# Reshaping a minibinder's interface with a bacterial AsnC-type protein

The target, a bacterial HTH asnC-type domain-containing protein: MIKLDHRDIEILRVLAREGRVSKAVLAEKINLSATPAWERLKKLEKHGLVTRYCAEFNLRKLGPHVTLFVAAELTDHTAASFQRFERALERHDEVVGCWALGGGFDYLLHIITRDIEAYQTLIDTMLDARIGIARYFTYIVTKQVKGPSAPPFALLAGQSD

The starting 78-residue minibinder: SYKPNFNLMEQLAMQAADPDVRKLLEKIIKALRNGDKKKARKYLKKAERMKAAIDDGYDVDWFILDYYIAVLKKFLAQ

The two are predicted to dock like this:
């Protein structure tokens, strides 16, 4: 497990907020000279704590969309049934996240579609494919109250004060 | 023939923020279950007016009404 100091934590916060930044910008934001700042970043990348850099998008600029979460319960709780369900999700670009859950429901799906009619088509297609959904509950996201947020790096590292 | 997804429709009606919207959605479900095209045409006009009165196209009631309007139009076209 890598040991992080407060400068390393600040680097992670800058990256979570701003993405890939220049050596000079990083150094300025964490109050180090360029070489030590860069060396710290390269260690975090080499360790694999920083895996990749991705853009964030304002989807409203592409047109209307709805965000949904779906709690799904499978009929059969065998490894084969879970694998079949999980494999089937790969066919649907509208499913942008999926988590296996402990207790209650088996999966929570994060779905983005143009509208609810498109969502109905998606869910009906999945049901017709007989991938084992016994029940599903659909929740429309009405407002994103918080996020995207940097992970609680200091808490997880056990080092912040 | 076109068969509405009543399970989804019922779930969405429970998520409507405005009680007047929710009442209309429940009436639409009943009209569709009974095959009542006269009421379906009446409720389509009312749903369109309610949707038009919502300024924010990302309002939950806007999305639900939009969906119900699409369902009503498909039902009436058959």
């Amino acid at each position: 497990m890598i040991k992080l100091d407060h400068r390393d934590i600040e680097i992670l916060r800058v990256l979570a907020r701003e993405g890939r930044v220049s050596k000079a910008v990083l150094a300025e934001k964490i109050n180090l000279s360029a070489t030590p700042a860069w060396e710290r970043l390269k260690k975090l990348e080499k360790h694999g704590l920083v895996t990749r850099y991705c853009a964030e998008f304002n989807l409203r600029k592409l047109g209307p969309h709805v965000t949904l979460f779906v709690a799904a319960e499978l009929t059969d709780h065998t490894a084969a049934s879970f694998q079949r369900f999980e494999r089937a999700l790969e066919r649907h670009d509208e499913v942008v996240g999926c988590w296996a859950l402990g207790g209650g429901f088996d999966y929570l799906l994060h779905i983005i579609t143009r509208d609810i009619e498109a969502y109905q088509t998606l869910i009906d297609t999945m049901l017709d494919a007989r991938i084992g959904i016994a029940r599903y509950f659909t929740y429309i996201v009405t407002k994103q109250v918080k996020g995207p947020s940097a992970p609680p790096f200091a808490l997880l590292a056990g080092q912040s004060d | 023939s076109y068969k509405p997804n009543f399970n989804l429709m019922e779930q969405l009606a429970m998520q409507a923020a405005d009680p007047d919207v929710r009442k209309l959605l429940e009436k639409i479900i009943k009209a569709l279950r009974n095959g009542d095209k006269k009421k379906a045409r009446k409720y389509l006009k009312k749903a369109e007016r309610m949707k038009a009165a919502i300024d924010d196209g990302y309002d939950v009631d806007w999305f639900i009404l939009d969906y119900y309007i699409a369902v009503l139009k498909k039902f009436l076209a058959q």

The target site combines a strand (Tyr136 to Ile140), a helix bearing Ile116, Glu117, Gln120 and Asp124, and a patch around His65. All structures and binding effects here are model predictions, and experiments might disagree. Each step makes substitutions in the binder and compares the result with the parent sequence, the best design so far.

## The strand edge and the binder's N-terminal loop

Step 1 is p.Gln11Val/p.Val60His. Gln11 hydrogen-bonds to the backbone of target Tyr136 and Thr138 and touches Phe137, while Val60 rests against target Ile140 and Thr142. Our calculations indicate that the pair strongly disfavors complex formation, and no reliable binding arrangement emerges. Valine's side chain cannot hydrogen-bond, and histidine may fit poorly beside Ile140, so either could be responsible.

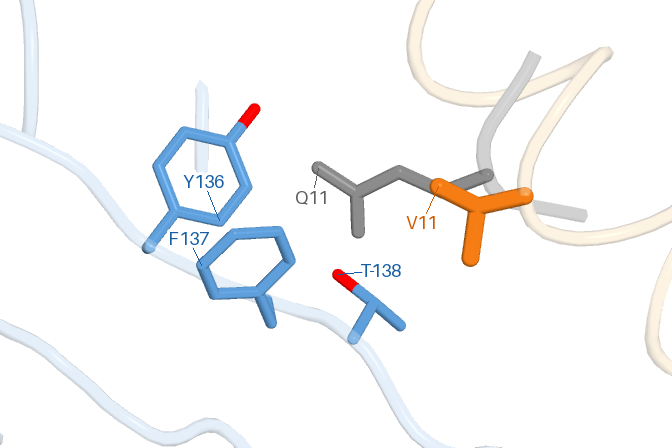
The p.Gln11Val substitution beside target Tyr136, Phe137 and Thr138, with the old side chain gray, the new one orange and target residues blue. Each close-up shows one of several predicted models, with close polar atoms joined by dashes; the discussion ignores those that don't recur across predictions.

Step 2, p.Asn5Val, replaces a loop residue that touches target Gln120 and hydrogen-bonds to Asp124 and Tyr136. If it is introduced, the predicted verdict for binding is impairment. Val5 keeps only the Gln120 contact, suggesting that the polar links matter.

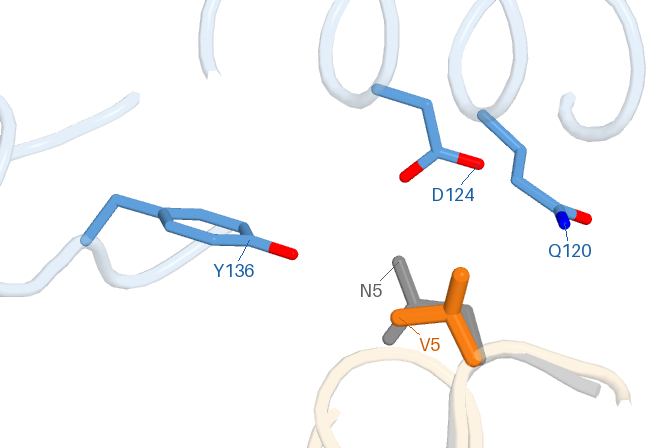
The p.Asn5Val substitution near target Gln120, Asp124 and Tyr136.

Step 3, p.Lys3Arg/p.Asn34Glu, changes loop and helix 2 residues with no lasting target contact. Once both are introduced, the modelled interaction persists essentially unaltered. Neither newcomer engages the target, which probably explains the indifference. The starting design remains the parent.

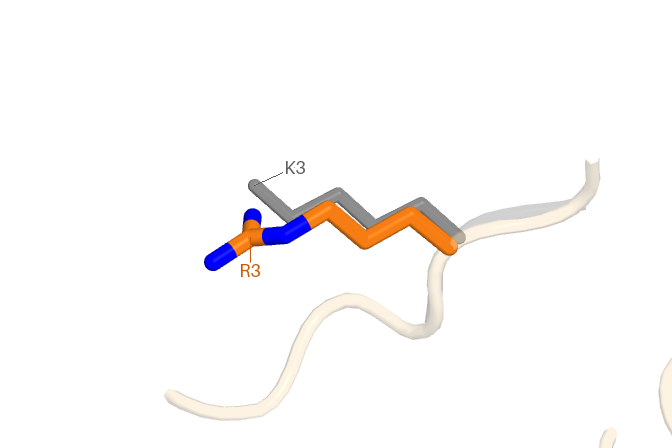
The p.Lys3Arg substitution, with no target residue near enough to draw.

## The hydrophobic center and its polar rim

Step 4, p.Leu12Val, shortens a helix 1 side chain lying against target Ile116 and Ile140. This variant is predicted to be a stronger binder than the parent sequence, and replaces it. Val12 retains both partners, and binder Ala70 now meets target Glu117. A smaller hydrophobic group may let the binder settle closer.

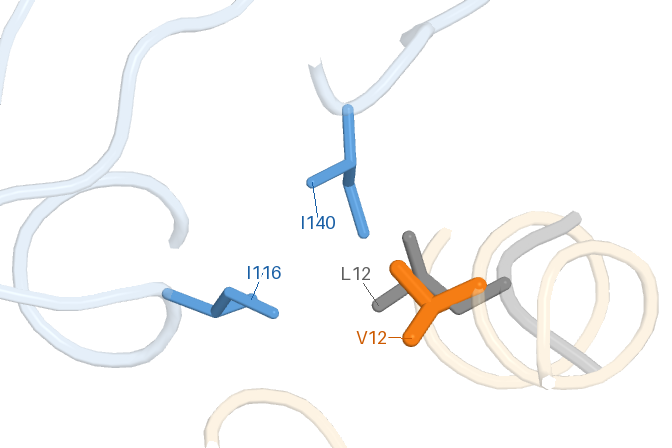
The p.Leu12Val substitution beside target Ile116 and Ile140.

Step 5 is p.Gln11Met/p.Phe63Asp. Gln11 bonds to the target strand's backbone, and Phe63, in helix 4, leans on target His65 and Val66. Our calculations indicate that the pair strongly disfavors association. Met11 touches Tyr136, Phe137 and Thr138 without hydrogen bonding, and Asp63 keeps only Val66. Both the lost bonds and a charge against nonpolar surface could contribute.

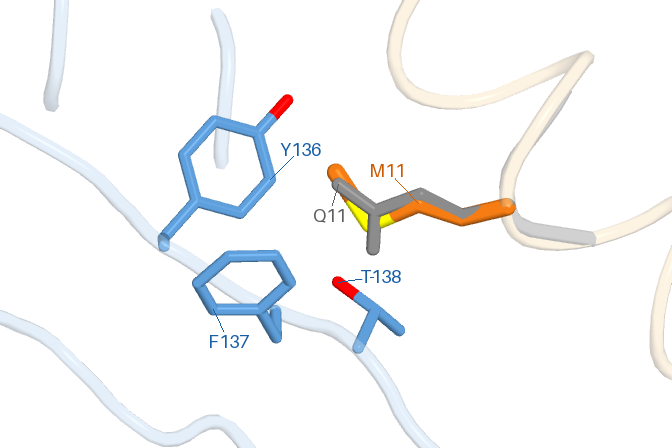
The p.Gln11Met substitution beside target Tyr136, Phe137 and Thr138.

Step 6, p.Asn5Leu/p.Leu8Gln, alters Asn5, the partner of target Asp124 and Tyr136, and Leu8, which nestles against target Tyr119, Gln120 and Thr138. With these introduced, the computed verdict is severe impairment, and the binder's placement becomes uncertain. Exchanging polar and nonpolar character plausibly mismatches both spots, though this step cannot separate them.

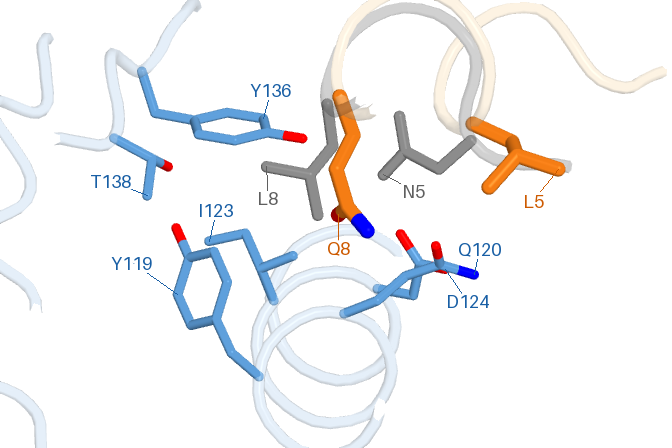
The p.Asn5Leu/p.Leu8Gln variant laid onto the earlier design's pose, near target Tyr119, Gln120, Asp124, Tyr136 and Thr138.

Step 7, p.Leu8Lys/p.Phe63Lys, puts positive charges where Leu8 meets target Tyr119, Gln120 and Thr138 and where Phe63 meets target His65 and Val66. Once they are introduced, the predicted interaction weakens sharply, with no dependable docked structure. Burying lysine costs it favorable contact with water, a possible penalty at either position.

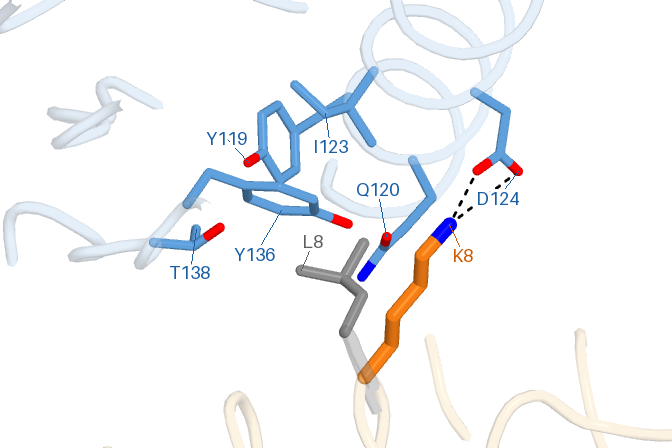
The p.Leu8Lys substitution near target Tyr119, Gln120 and Thr138.

Step 8, p.Lys74His, changes the helix 4 residue that forms a salt bridge with target Glu117. The variant is expected to bind about as well as the parent sequence, which stays in place. His74 hydrogen-bonds to Glu117, apparently an adequate stand-in for the charge pair.

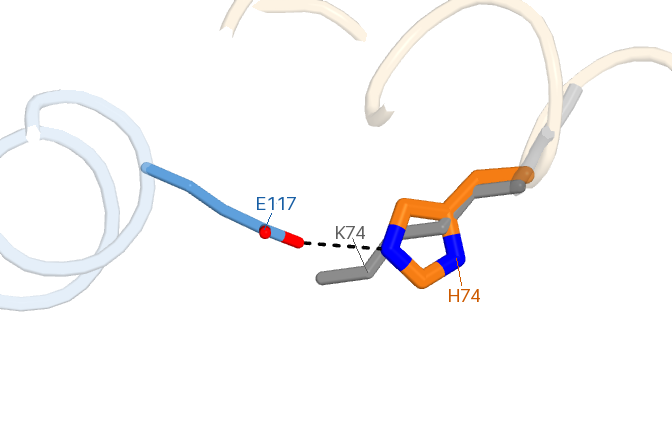
The p.Lys74His substitution beside target Glu117.

Step 9 is p.Val12Asn/p.Lys74Arg. Val12 sits against target Ile116 and Ile140, and Lys74 pairs with target Glu117. Our calculations indicate that the combination strongly disfavors complex formation, leaving no trustworthy pose. Arginine preserves the charge, so a polar amide between isoleucines is the likelier cause, although neither substitution is tested alone.

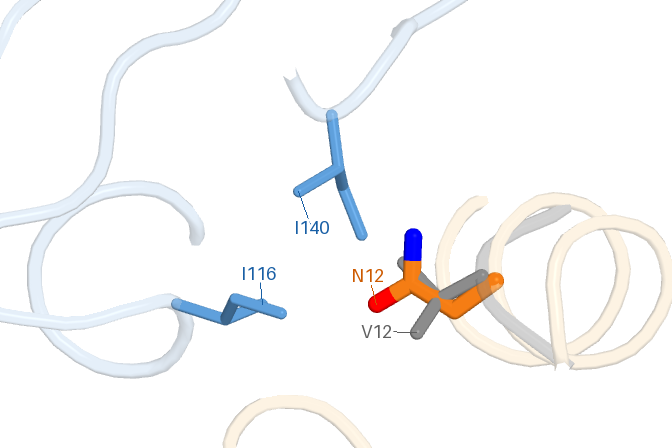
The p.Val12Asn substitution beside target Ile116 and Ile140.

Step 10 takes p.Asn5Leu alone, replacing the amide that bonds to target Asp124 and Tyr136. If it is introduced, the predicted verdict is severe impairment. Leu5 merely grazes Gln120, and binder Ala70 loses target Glu117. The missing hydrogen bonds probably contribute, and leucine may also fit awkwardly. This substitution could account for step 6 by itself, leaving the effect of Gln8 unknown.

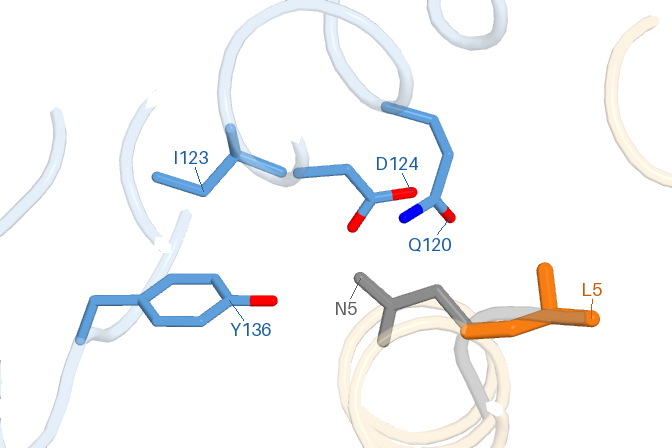
The p.Asn5Leu substitution near target Gln120, Asp124 and Tyr136.

## The His65 patch, the strand and the target helix

Step 11 is p.Gly57Pro/p.Phe63Leu. Gly57 lies in a loop without steady target contact, while Phe63 leans on target His65 and Val66. Once both are introduced, the modelled interaction strengthens, and this variant becomes the parent sequence. Pro57 stays clear of the target, Leu63 only brushes Val66 and Ile116, and binder Tyr58 gains contact with target His65. Proline may stiffen the loop, or leucine may make room for Tyr58; the credit cannot be divided.

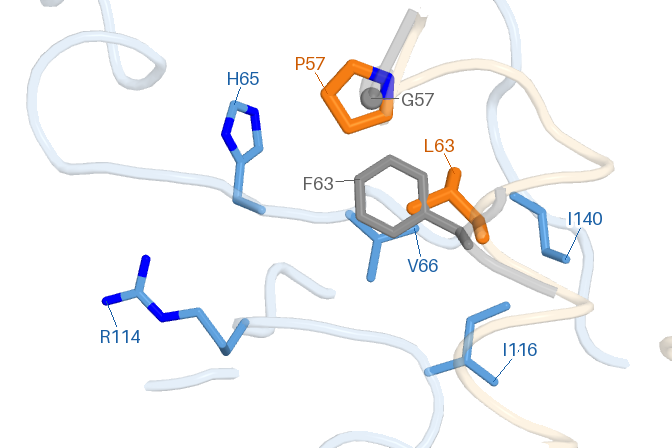
The p.Gly57Pro/p.Phe63Leu substitutions, with target His65, Val66, Ile116 and Ile140.

Step 12, p.Gln11Gly, removes the side chain that bonds to the backbone of target Tyr136 and Thr138. The variant is predicted to be a weaker binder than the parent sequence. Gly11 makes no lasting target contact. Like valine and methionine, it has no amide to offer the strand, and it may also loosen the binder's helix.

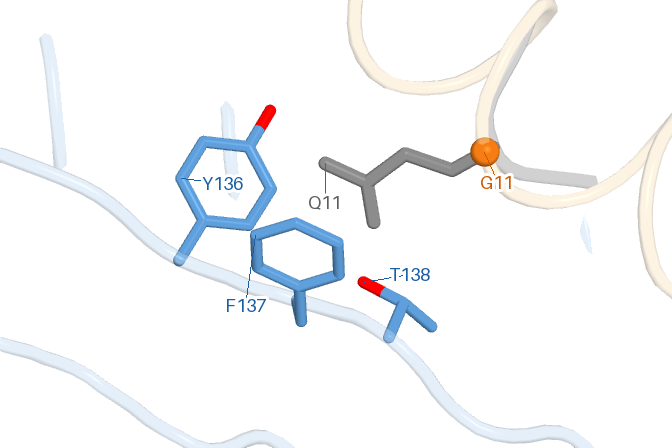
The p.Gln11Gly substitution near target Tyr136, Phe137 and Thr138.

Step 13, p.Asn5Tyr, puts an aromatic ring where asparagine touches target Gln120 and bonds to Asp124 and Tyr136. Our calculations indicate that it disfavors complex formation. Tyr5 preserves the Gln120 contact and the Tyr136 hydrogen bond. Every replacement tried here lacks the bond to Asp124, which suggests that link is important.

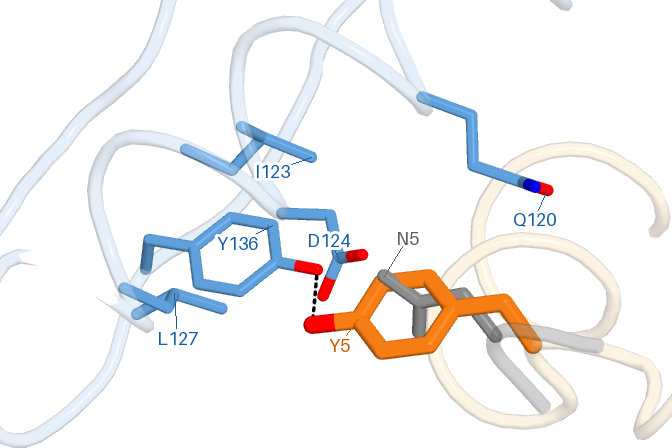
The p.Asn5Tyr substitution near target Gln120, Asp124 and Tyr136.

Step 14, p.Tyr67Met, replaces a helix 4 ring that spans target Ile116, Glu117 and Gln120 and hydrogen-bonds to Gln120. With methionine introduced, the computed verdict for binding is impairment. Met67 touches only Ile116, which binder Leu63 now also presses against. That gain apparently cannot make up for tyrosine's broad face and hydroxyl.

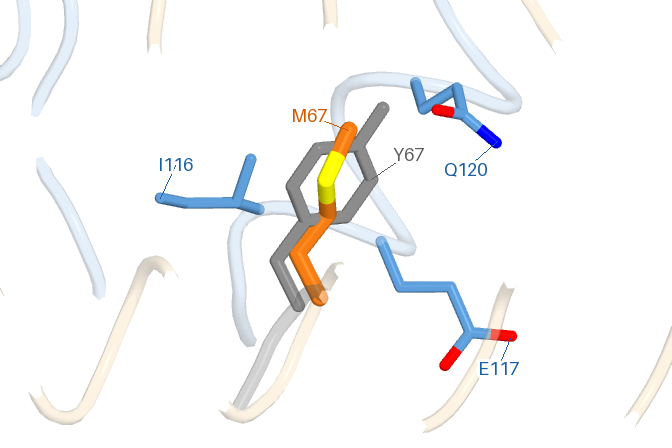
The p.Tyr67Met substitution beside target Ile116, Glu117 and Gln120.

Step 15 is p.Gln15Glu/p.Asp66Ala. Gln15 hydrogen-bonds to the backbone of target Thr138 and Ile140, while Asp66 sits near the like-charged target Asp115. Once both are introduced, the predicted interaction weakens. Glu15 touches Tyr139 and Ile140 and keeps the Ile140 backbone bond, but loses the one to Thr138. Ala66 has no steady target contact. Charged glutamate cannot donate a hydrogen bond, which may outweigh any relief from repulsion, though the effects are not separated.

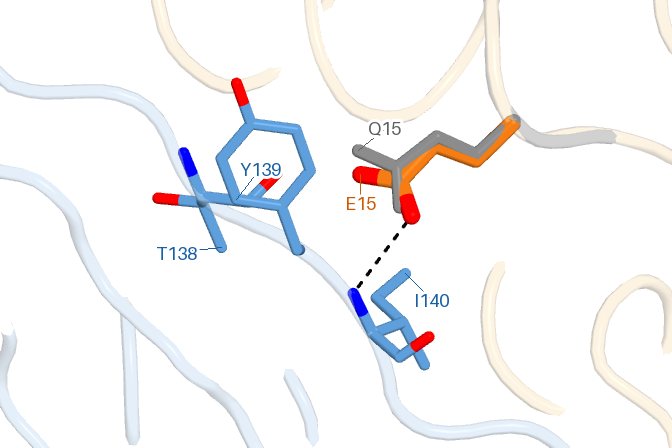
The p.Gln15Glu substitution beside target Thr138, Tyr139 and Ile140.

Step 16 is p.Pro57Gly/p.Leu63Tyr. Pro57 has no lasting target contact, and Leu63 lightly touches target Val66 and Ile116. This variant is expected to bind more weakly than the parent sequence. Gly57 remains off the target, while Tyr63 contacts His65 and Ile116 and bonds to the His65 backbone. Binder Tyr58, however, loses His65. Competition from the larger ring or a more flexible loop could be responsible.

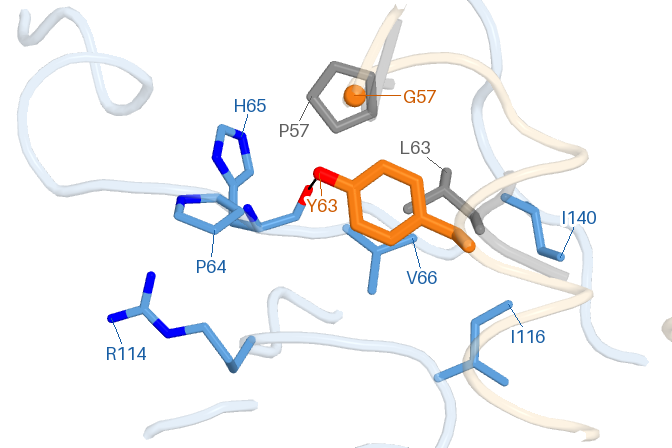
The p.Pro57Gly/p.Leu63Tyr substitutions, with target His65, Val66 and Ile116.

## What this target wants from a binder

The best design overall comes from step 11, carries p.Leu12Val/p.Gly57Pro/p.Phe63Leu, and is predicted to bind far better than the start, with a confidently modelled interface.

Its sequence: SYKPNFNLMEQVAMQAADPDVRKLLEKIIKALRNGDKKKARKYLKKAERMKAAIDDPYDVDWLILDYYIAVLKKFLAQ

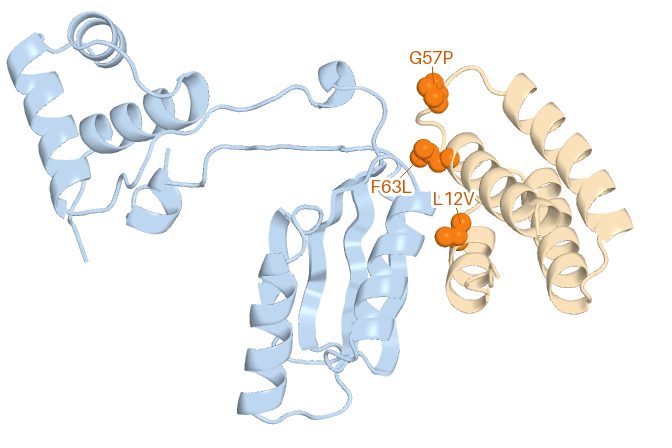
The final complex, with the target pale blue, the binder pale orange and side chains that differ from the start as orange spheres.

The predictions favor amide side chains at the binder's polar anchors: Asn5 for target Asp124 and Tyr136, and Gln11 for the strand backbone. Gln15 appears to serve the same strand, though it is changed only in a pair.

Against target Ile116 and Ile140, they favor compact, hydrophobic valine over leucine at binder position 12. The binder's Leu8, Val60 and Ile64 supply further nonpolar contact, but none is tested alone. Binder Tyr67 suits the target helix, and position 74 accepts lysine or histidine opposite target Glu117. Pro57 and Leu63 are favored together, perhaps because they let binder Tyr58 reach target His65.

The predictions argue against removing the anchoring amides and, less directly, against polar or charged groups in the hydrophobic center. Extra bulk is no sure route to better predicted binding, since both accepted steps shrink a side chain at the interface.